User: The target is a PIH1D1/2/3 CS-like domain-containing protein from Pythium insidiosum, possibly just one domain of it.

Target sequence: MSSSNQTDSPPSKLKTPSFQVLPGRTATELVVLVHVPDVKSTHERIAVDIGAASKLTVLIPGKYFLQTTLPFQVDERAQVQAAWREPFLQLVCQRVL

Starting minibinder: GSRRRYVIPLTTPDGEEIELIVYEPKEIGIYFINADSNNPDKVLAVFYEDEDGEYVLELADPDEDDPVSASLYRKADEIAEKLVKWIEENQ

This is the structural model for those sequences.
């Protein structure tokens, strides 16, 4: 029993989930539904970032990674609202008119 | 700005020299790894500390035909060691 450590394991590979973009309840809302059927809890370790050129990045550690350009300019200053809508992660963003 | 970036030089199996660009987009302990290549905005891997306090490197939808992705896969432990050292040296 002389195993040293865990550093020799190959890295795991994150899946790219499918998604759809829908209008929200208001003229400025943009809804992104990310299809993540294998997620047991969407409130643990979900990282969402909206960067330059309306690039959306979603990380669910150990399971999913999505990077995509949204079809509208999004307000980077606005907080992204996230909610579990099994089997989807629902993200509500604010577009710039 | 003052956004921290770390550069790791890497030689692919076919001899191409590239630079990995590592950054923390939101200061939340999750680091993205891109390459300085023809697609420099694509995140190739993520690096973070898991719930048990162990650092994890994970590949983002790797392309087996891409020599950069292949190098990341093969050298993952070496890259992770450099990242841990860099993170600890910068608090």
């Amino acid at each position: 029993m002389s195993s040293s450590n865990q550093t020799d394991s190959p890295p795991s590979k994150l899946k790219t989930p499918s998604f759809q973009v829908l209008p929200g309840r208001t003229a400025t809302e943009l809804v992104v539904l990310v299809h993540v059927p294998d997620v047991k809890s969407t409130h643990e370790r979900i990282a969402v970032d909206i960067g330059a050129a309306s690039k959306l990045t979603v990380l669910i550690p150990g399971k999913y990674f999505l990077q995509t350009t949204l079809p509208f300019q999004v307000d980077e200053r606005a907080q992204v609202q996230a909610a579990w809508r099994e089997p989807f992660l629902q993200l509500v963003c604010q577009r710039v008119l | 700005g003052s956004r921290r970036r770390y550069v790791i030089p890497l030689t692919t199996p076919d001899g191409e020299e590239i630079e990995l660009i590592v950054y923390e987009p939101k200061e939340i302990g999750i680091y993205f790894i891109n390459a300085d290549s023809n697609n420099p905005d694509k995140v190739l891997a993520v690096f973070y500390e898991d719930e048990d306090g162990e650092y994890v490197l994970e590949l983002a939808d790797p392309d087996e035909d891409d020599p950069v992705s292949a190098s990341l896969y093969r050298k993952a432990d070496e890259i992770a060691e450099k990242l841990v050292k860099w993170i600890e040296e910068n608090q």

Where is the site?

Reply: It spans the target's loop from P10 to T16 and a neighbouring sheet, including D49, T57, L59 and F65. All structures and outcomes here are computed, with no experiment behind them. Each variant is compared with the incumbent, the best binder so far, and only improvements are carried forward.

User: What does D50W+Y73D do?

Reply: Binder D50 grazes target R45, while helix residue Y73 packs against target P10, P11 and K13. The pair is predicted to be damaging. W50 still only grazes R45, and D73 scarcely reaches P11 and K13, so lost ring packing may contribute.

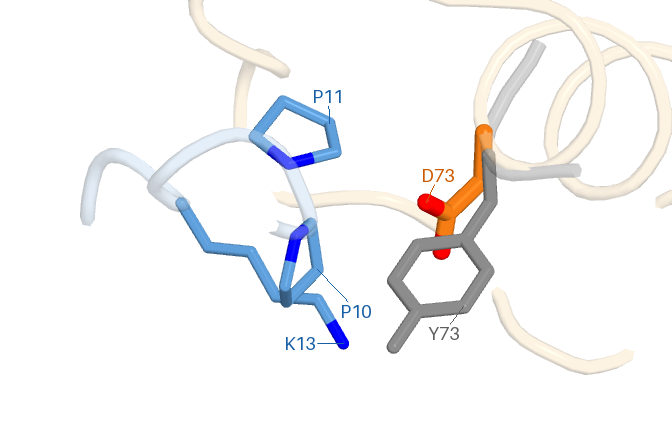
Y73D beside target P10, P11 and K13, with the old side chain gray, the new one orange and target residues blue. Dashes in these pictures mark polar contacts in a single prediction; only those that persist from model to model count as bonds in the text.

User: And A60R+P62L?

Reply: Binder strand residue A60 rests on target F65, and loop residue P62 on target K13. Severe damage is predicted, with no reliable binding arrangement. Arginine may crowd F65, or the loop may need proline's rigidity.

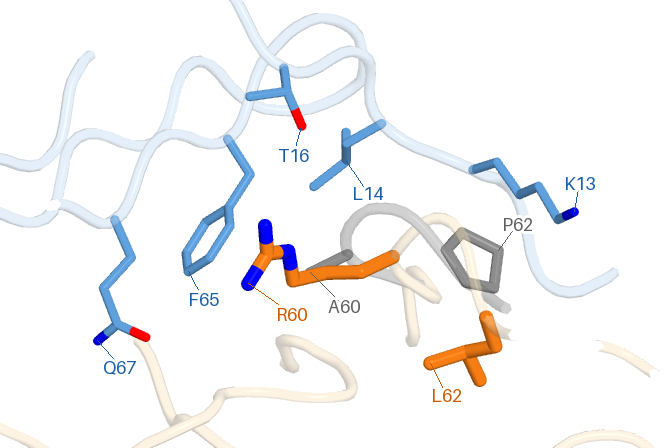
A60R+P62L with target K13, L14 and F65.

User: What about L57M+E58S, on that same strand?

Reply: Binder L57 brushes target P11 and S12. Binder E58 lies against target L14 and hydrogen-bonds to S12 and the G62 backbone. This variant is predicted to be highly damaging, and its placement becomes uncertain. Serine may be too short to bridge those target loops.

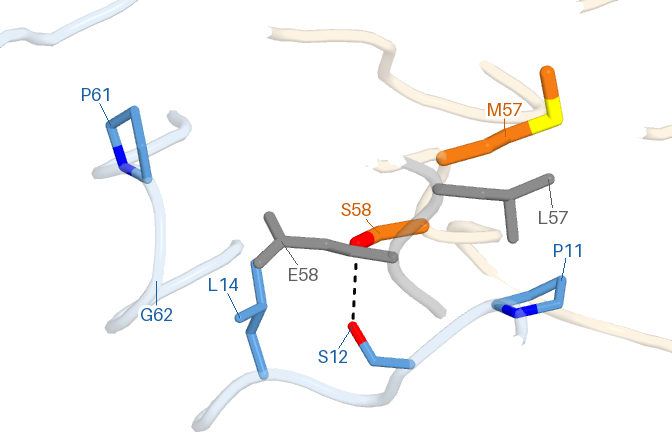
L57M+E58S with target P11, S12, L14 and G62.

User: How does E51S+K82E fare?

Reply: Binder loop residue E51 lightly touches target R45; helix residue K82 has no lasting target contact. The prediction is damaging. Neither replacement holds the target, although binder D41 gains a salt bridge to target K55. Removing an acid near R45 might matter.

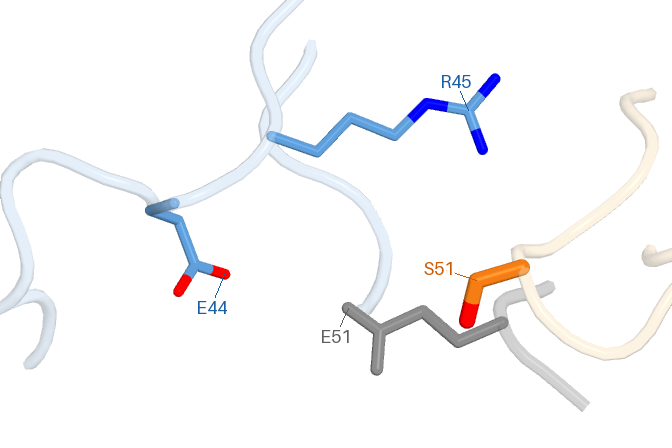
E51S near target E44 and R45.

User: And D50I+L57A?

Reply: These binder strand residues make only glancing contacts, D50 with target R45 and L57 with target P11 and S12. The edits are predicted to be severely damaging, leaving no dependable docking. Such light contacts don't explain that; the binder's own fold may suffer.

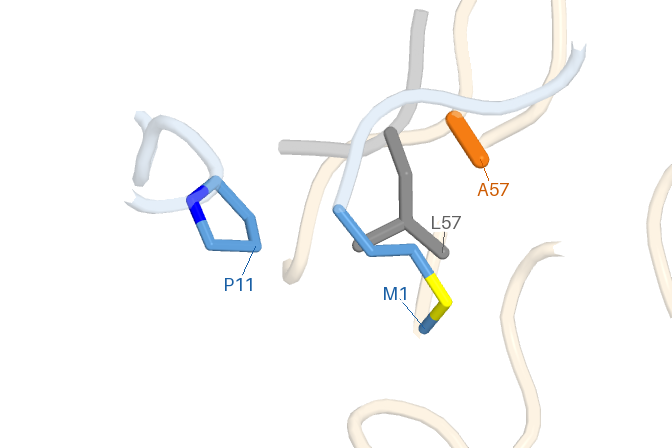
L57A near target M1 and P11.

User: What happens with D41E+Y48F?

Reply: Binder loop residue D41 skims target K55 and Q67, and strand residue Y48 packs against target P61. Though conservative, the pair is predicted to be highly damaging. No trustworthy complex emerges, so the cause is unclear.

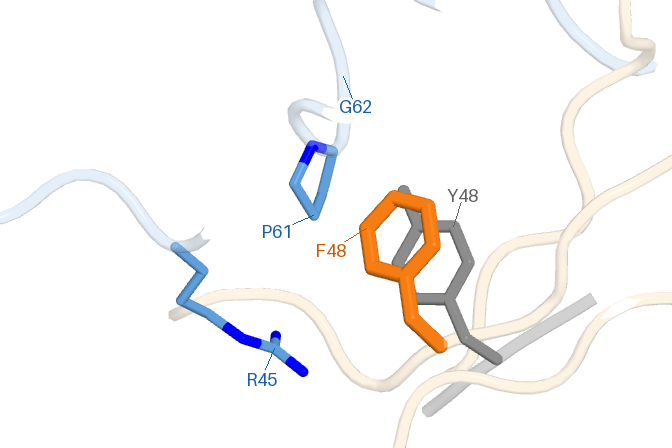
Y48F with target R45, P61 and G62.

User: And Y73R?

Reply: Binder Y73 covers target P10, P11 and K13. This edit alone is predicted to be severely damaging, with no settled position for the binder. Aromatic rings stack well on prolines, and neither charged replacement seems to supply that flat surface.

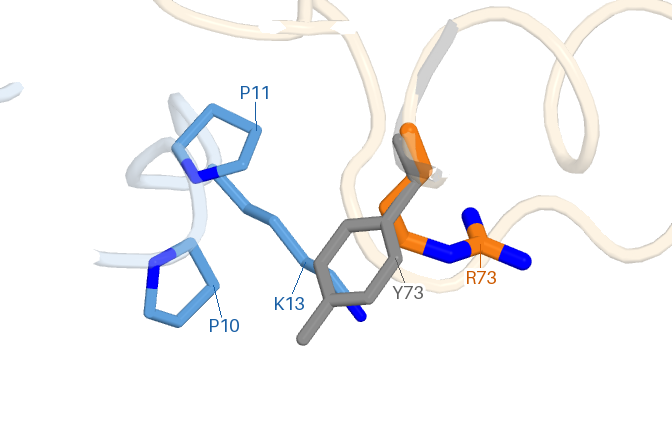
Y73R laid onto the incumbent's pose, with target P10, P11 and K13.

User: How about Y48W+E51D?

Reply: Binder Y48 sits on target P61, and E51 just reaches target R45. The combination is predicted to be damaging. W48 keeps the P61 contact, but D51 loses R45. The shorter acid or the bulkier ring could be responsible.

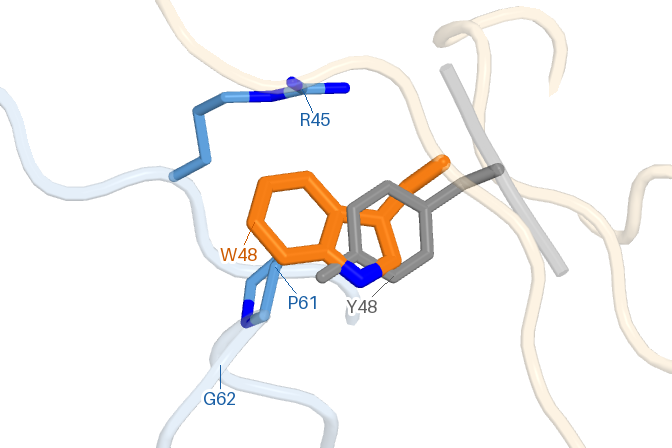
Y48W with target R45, P61 and G62.

User: What does F32L+D77S do?

Reply: Binder strand residue F32 packs against target T57 and F65, while helix residue D77 lies near the like-charged target D8. This pair is predicted to be advantageous and becomes the incumbent. L32 retains F65, and S77 makes no stable target contact. Binder I28 gains target D49, while binder V46 loses target L59. Relieved charge repulsion is plausible, but neither edit is tested alone.

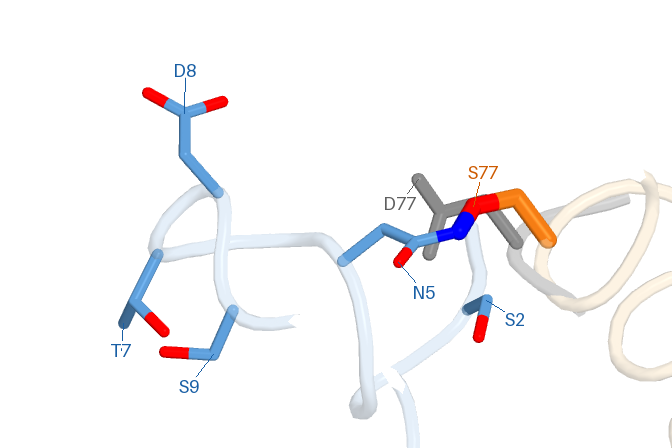
D77S near target T7, D8 and S9.

User: And V43I+Y48F?

Reply: Binder loop residue V43 touches target F65, and Y48 now rests on target L59 and P61. The edits are predicted to be tolerated, with no real gain, so the incumbent stays. Both keep their contacts. The tyrosine hydroxyl looks dispensable here, which casts suspicion on D41E earlier, though the background differs.

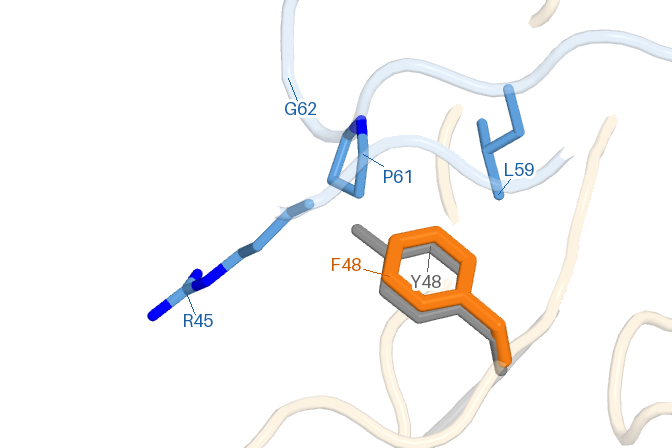
Y48F with target L59, P61 and G62.

User: What about I30T+V43M?

Reply: Binder strand residue I30 packs against target L59, and V43 against target F65. A damaging effect is predicted. M43 keeps F65, but T30 hardly reaches L59, and binder K26 loses its salt bridge to target D49. Smaller, polar threonine probably covers this hydrophobic patch poorly.

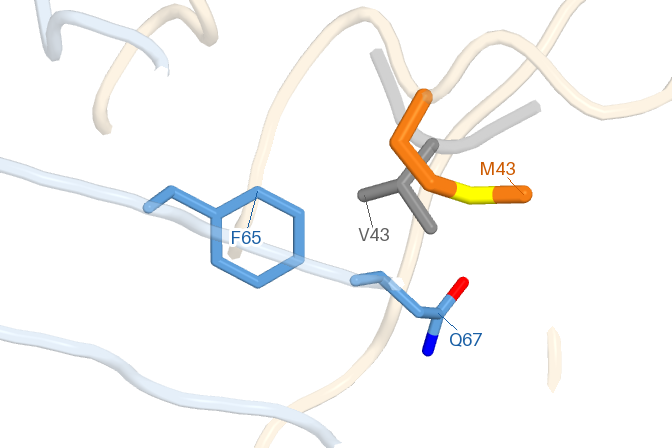
V43M with target F65 and Q67.

User: And L59F?

Reply: Binder strand residue L59 packs against target P11 and forms backbone hydrogen bonds with target S12 and L14. The edit is predicted to be highly damaging. Yet F59 keeps those contacts, and binder E58 regains a hydrogen bond to S12. The contacts offer no explanation; the ring may fit poorly.

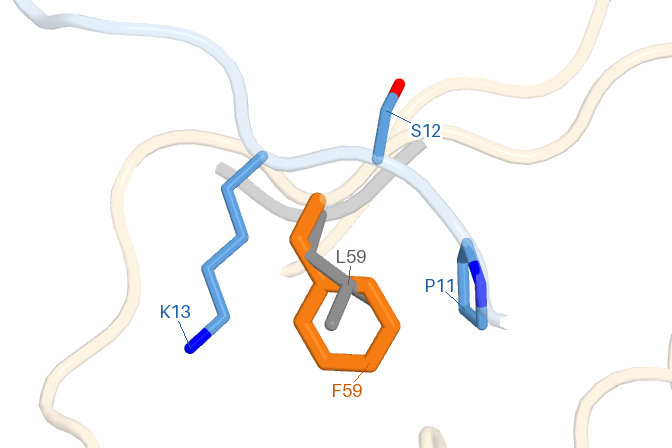
L59F with target P11, S12 and K13.

User: How does I30L+V56D do?

Reply: Binder I30 lies on target L59, while strand residue V56 has no persistent target contact. Together the edits are predicted to be damaging. L30 still meets L59, and D56 stays off the target. Aspartate generally suits strands poorly, so the cost may be internal.

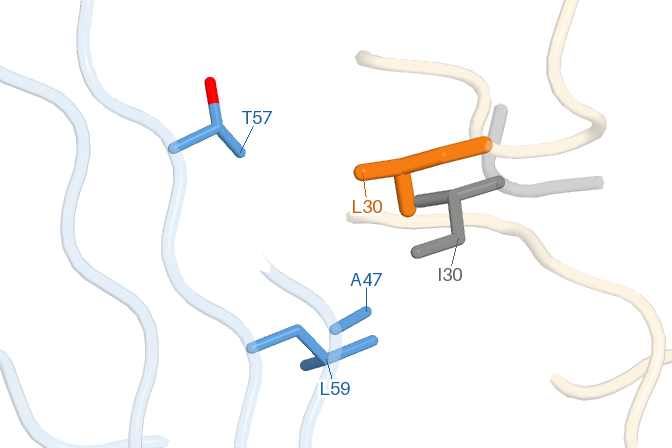
I30L with target A47, T57 and L59.

User: And I28L+A60V?

Reply: Binder loop residue I28 packs against target D49, and A60 against target F65. The variant is predicted to be advantageous and takes over as incumbent. L28 keeps D49, while V60 reaches both F65 and target L14. Binder V46 gains target L14 and L59, and binder D61 gains target K15, though binder Y73 loses target K13. Valine may fill space where arginine would be too large, but L28 could also contribute.

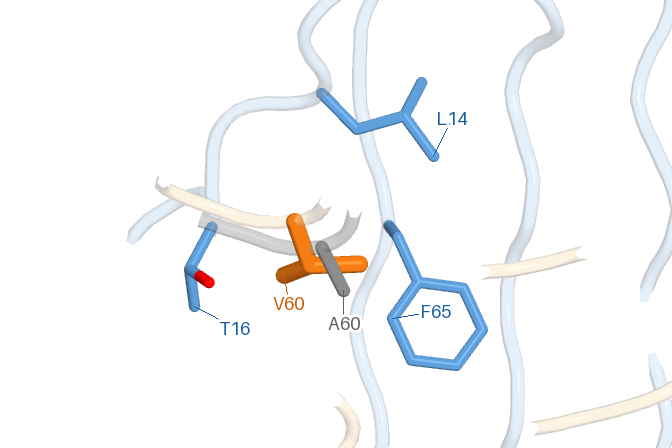
A60V with target L14, T16 and F65.

User: What about K26A+E58I?

Reply: Binder loop residue K26 forms a salt bridge with target D49 and a hydrogen bond to the target I50 backbone. Binder E58 contacts target S12 and L14 and hydrogen-bonds to the G62 backbone. Heavy damage is predicted, with no credible docking. Neither new side chain can make those polar bonds, so either loss could matter.

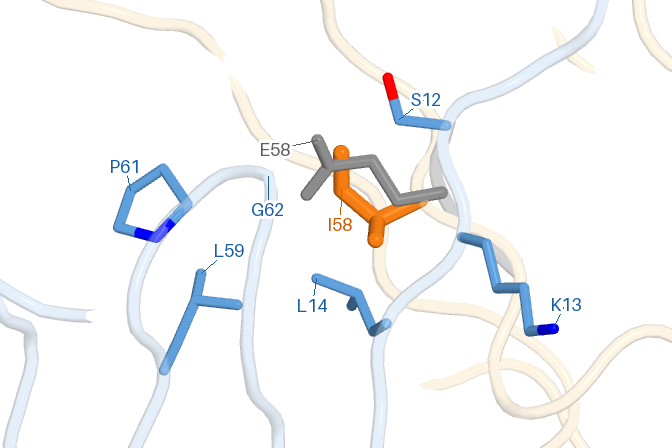
E58I laid onto the incumbent's pose, with target S12, L14 and G62.

User: And P25H?

Reply: Binder strand residue P25 has no consistent target contact. This edit is predicted to be advantageous, giving a new incumbent. H25 packs against target D49 and T57 and hydrogen-bonds to T57, probably explaining the gain. Binder L28 also reaches target A47. The improvement comes despite binder K26 losing its D49 salt bridge and binder E27 approaching that like charge.

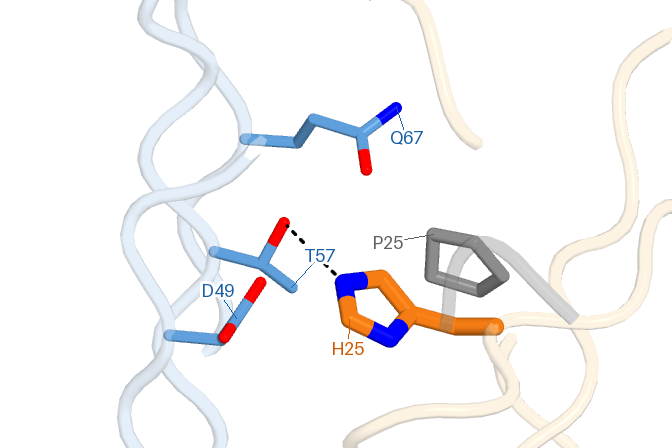
P25H with target D49, T57 and Q67.

User: What does L28K+D61Q do?

Reply: Binder L28 nestles against target A47, V48, D49 and T57. Binder loop residue D61 pairs backbones with target L14, contacts K15 and hydrogen-bonds to T16. The pair is predicted to be severely damaging. The binder shifts, K28 leaves the target, and binder H25 loses its T57 hydrogen bond. Q61 keeps bonds to L14 and T16 but loses K15 and the T16 backbone. Lost leucine packing is one likely contributor.

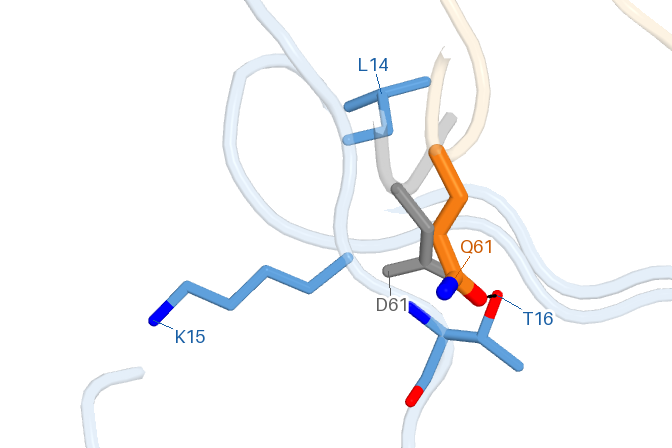
D61Q with target L14, K15 and T16.

User: And L28A+L57I?

Reply: Binder L28 covers that same patch, and L57 brushes target P11 and S12. The predicted effect is damaging. A28 only skims A47, V48 and D49, while I57 grazes P11. Binder H25 moves its hydrogen bond from target T57 to D49. Alanine is probably too small, although L57I may share the cost.

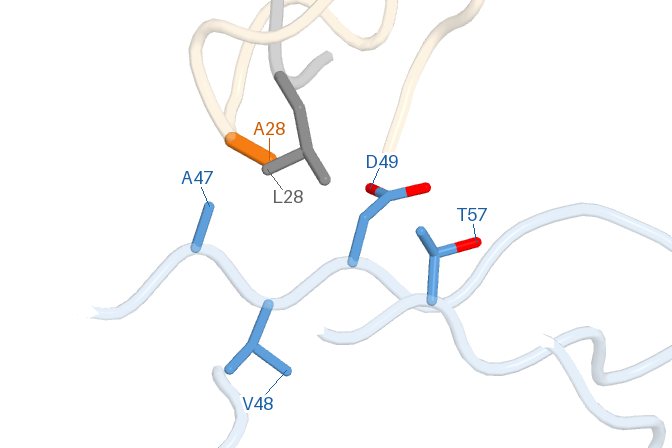
L28A with target A47, V48, D49 and T57.

User: Which design is best overall?

Reply: The one carrying P25H+I28L+F32L+A60V+D77S, whose predicted interface is confident and far better than the start's.

Final sequence: GSRRRYVIPLTTPDGEEIELIVYEHKELGIYLINADSNNPDKVLAVFYEDEDGEYVLELVDPDEDDPVSASLYRKASEIAEKLVKWIEENQ

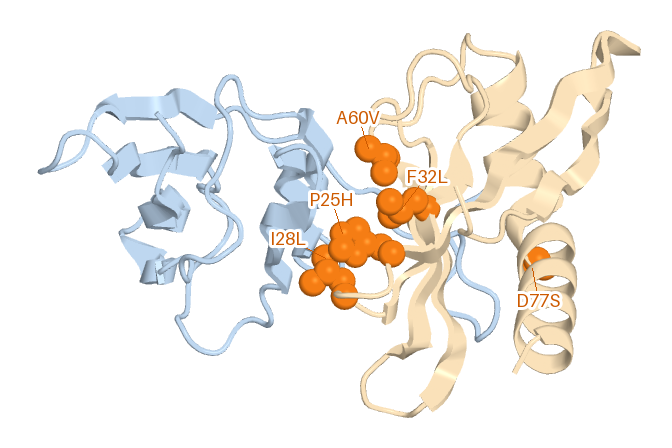
The final complex, with the target pale blue, the binder pale orange and side chains differing from the start as orange spheres.

User: What does this target want from a binder?

Reply: The predictions favor backbone pairing from binder L59 and D61 to target S12 and L14, with binder leucine 59 and tyrosine 73 against target P11. They favor modest hydrophobic side chains at binder 30, 32, 43, 46 and 60 over the patch formed by target L14, L59 and F65, plus tyrosine or phenylalanine at 48 against target P61.

Around the edges, they favor binder histidine 25 at target T57, leucine 28 near target A47, and possibly a neutral residue at 77 near target D8. Binder acids D41, E51, E58 and D61 look worth keeping for target K55, R45, G62 and T16, respectively.

The clearest things to avoid are arginine at binder 73 and phenylalanine at 59. Lysine or alanine at 28, threonine at 30, arginine at 60 and replacements for L57 also look unfavorable, though that evidence comes only from paired edits.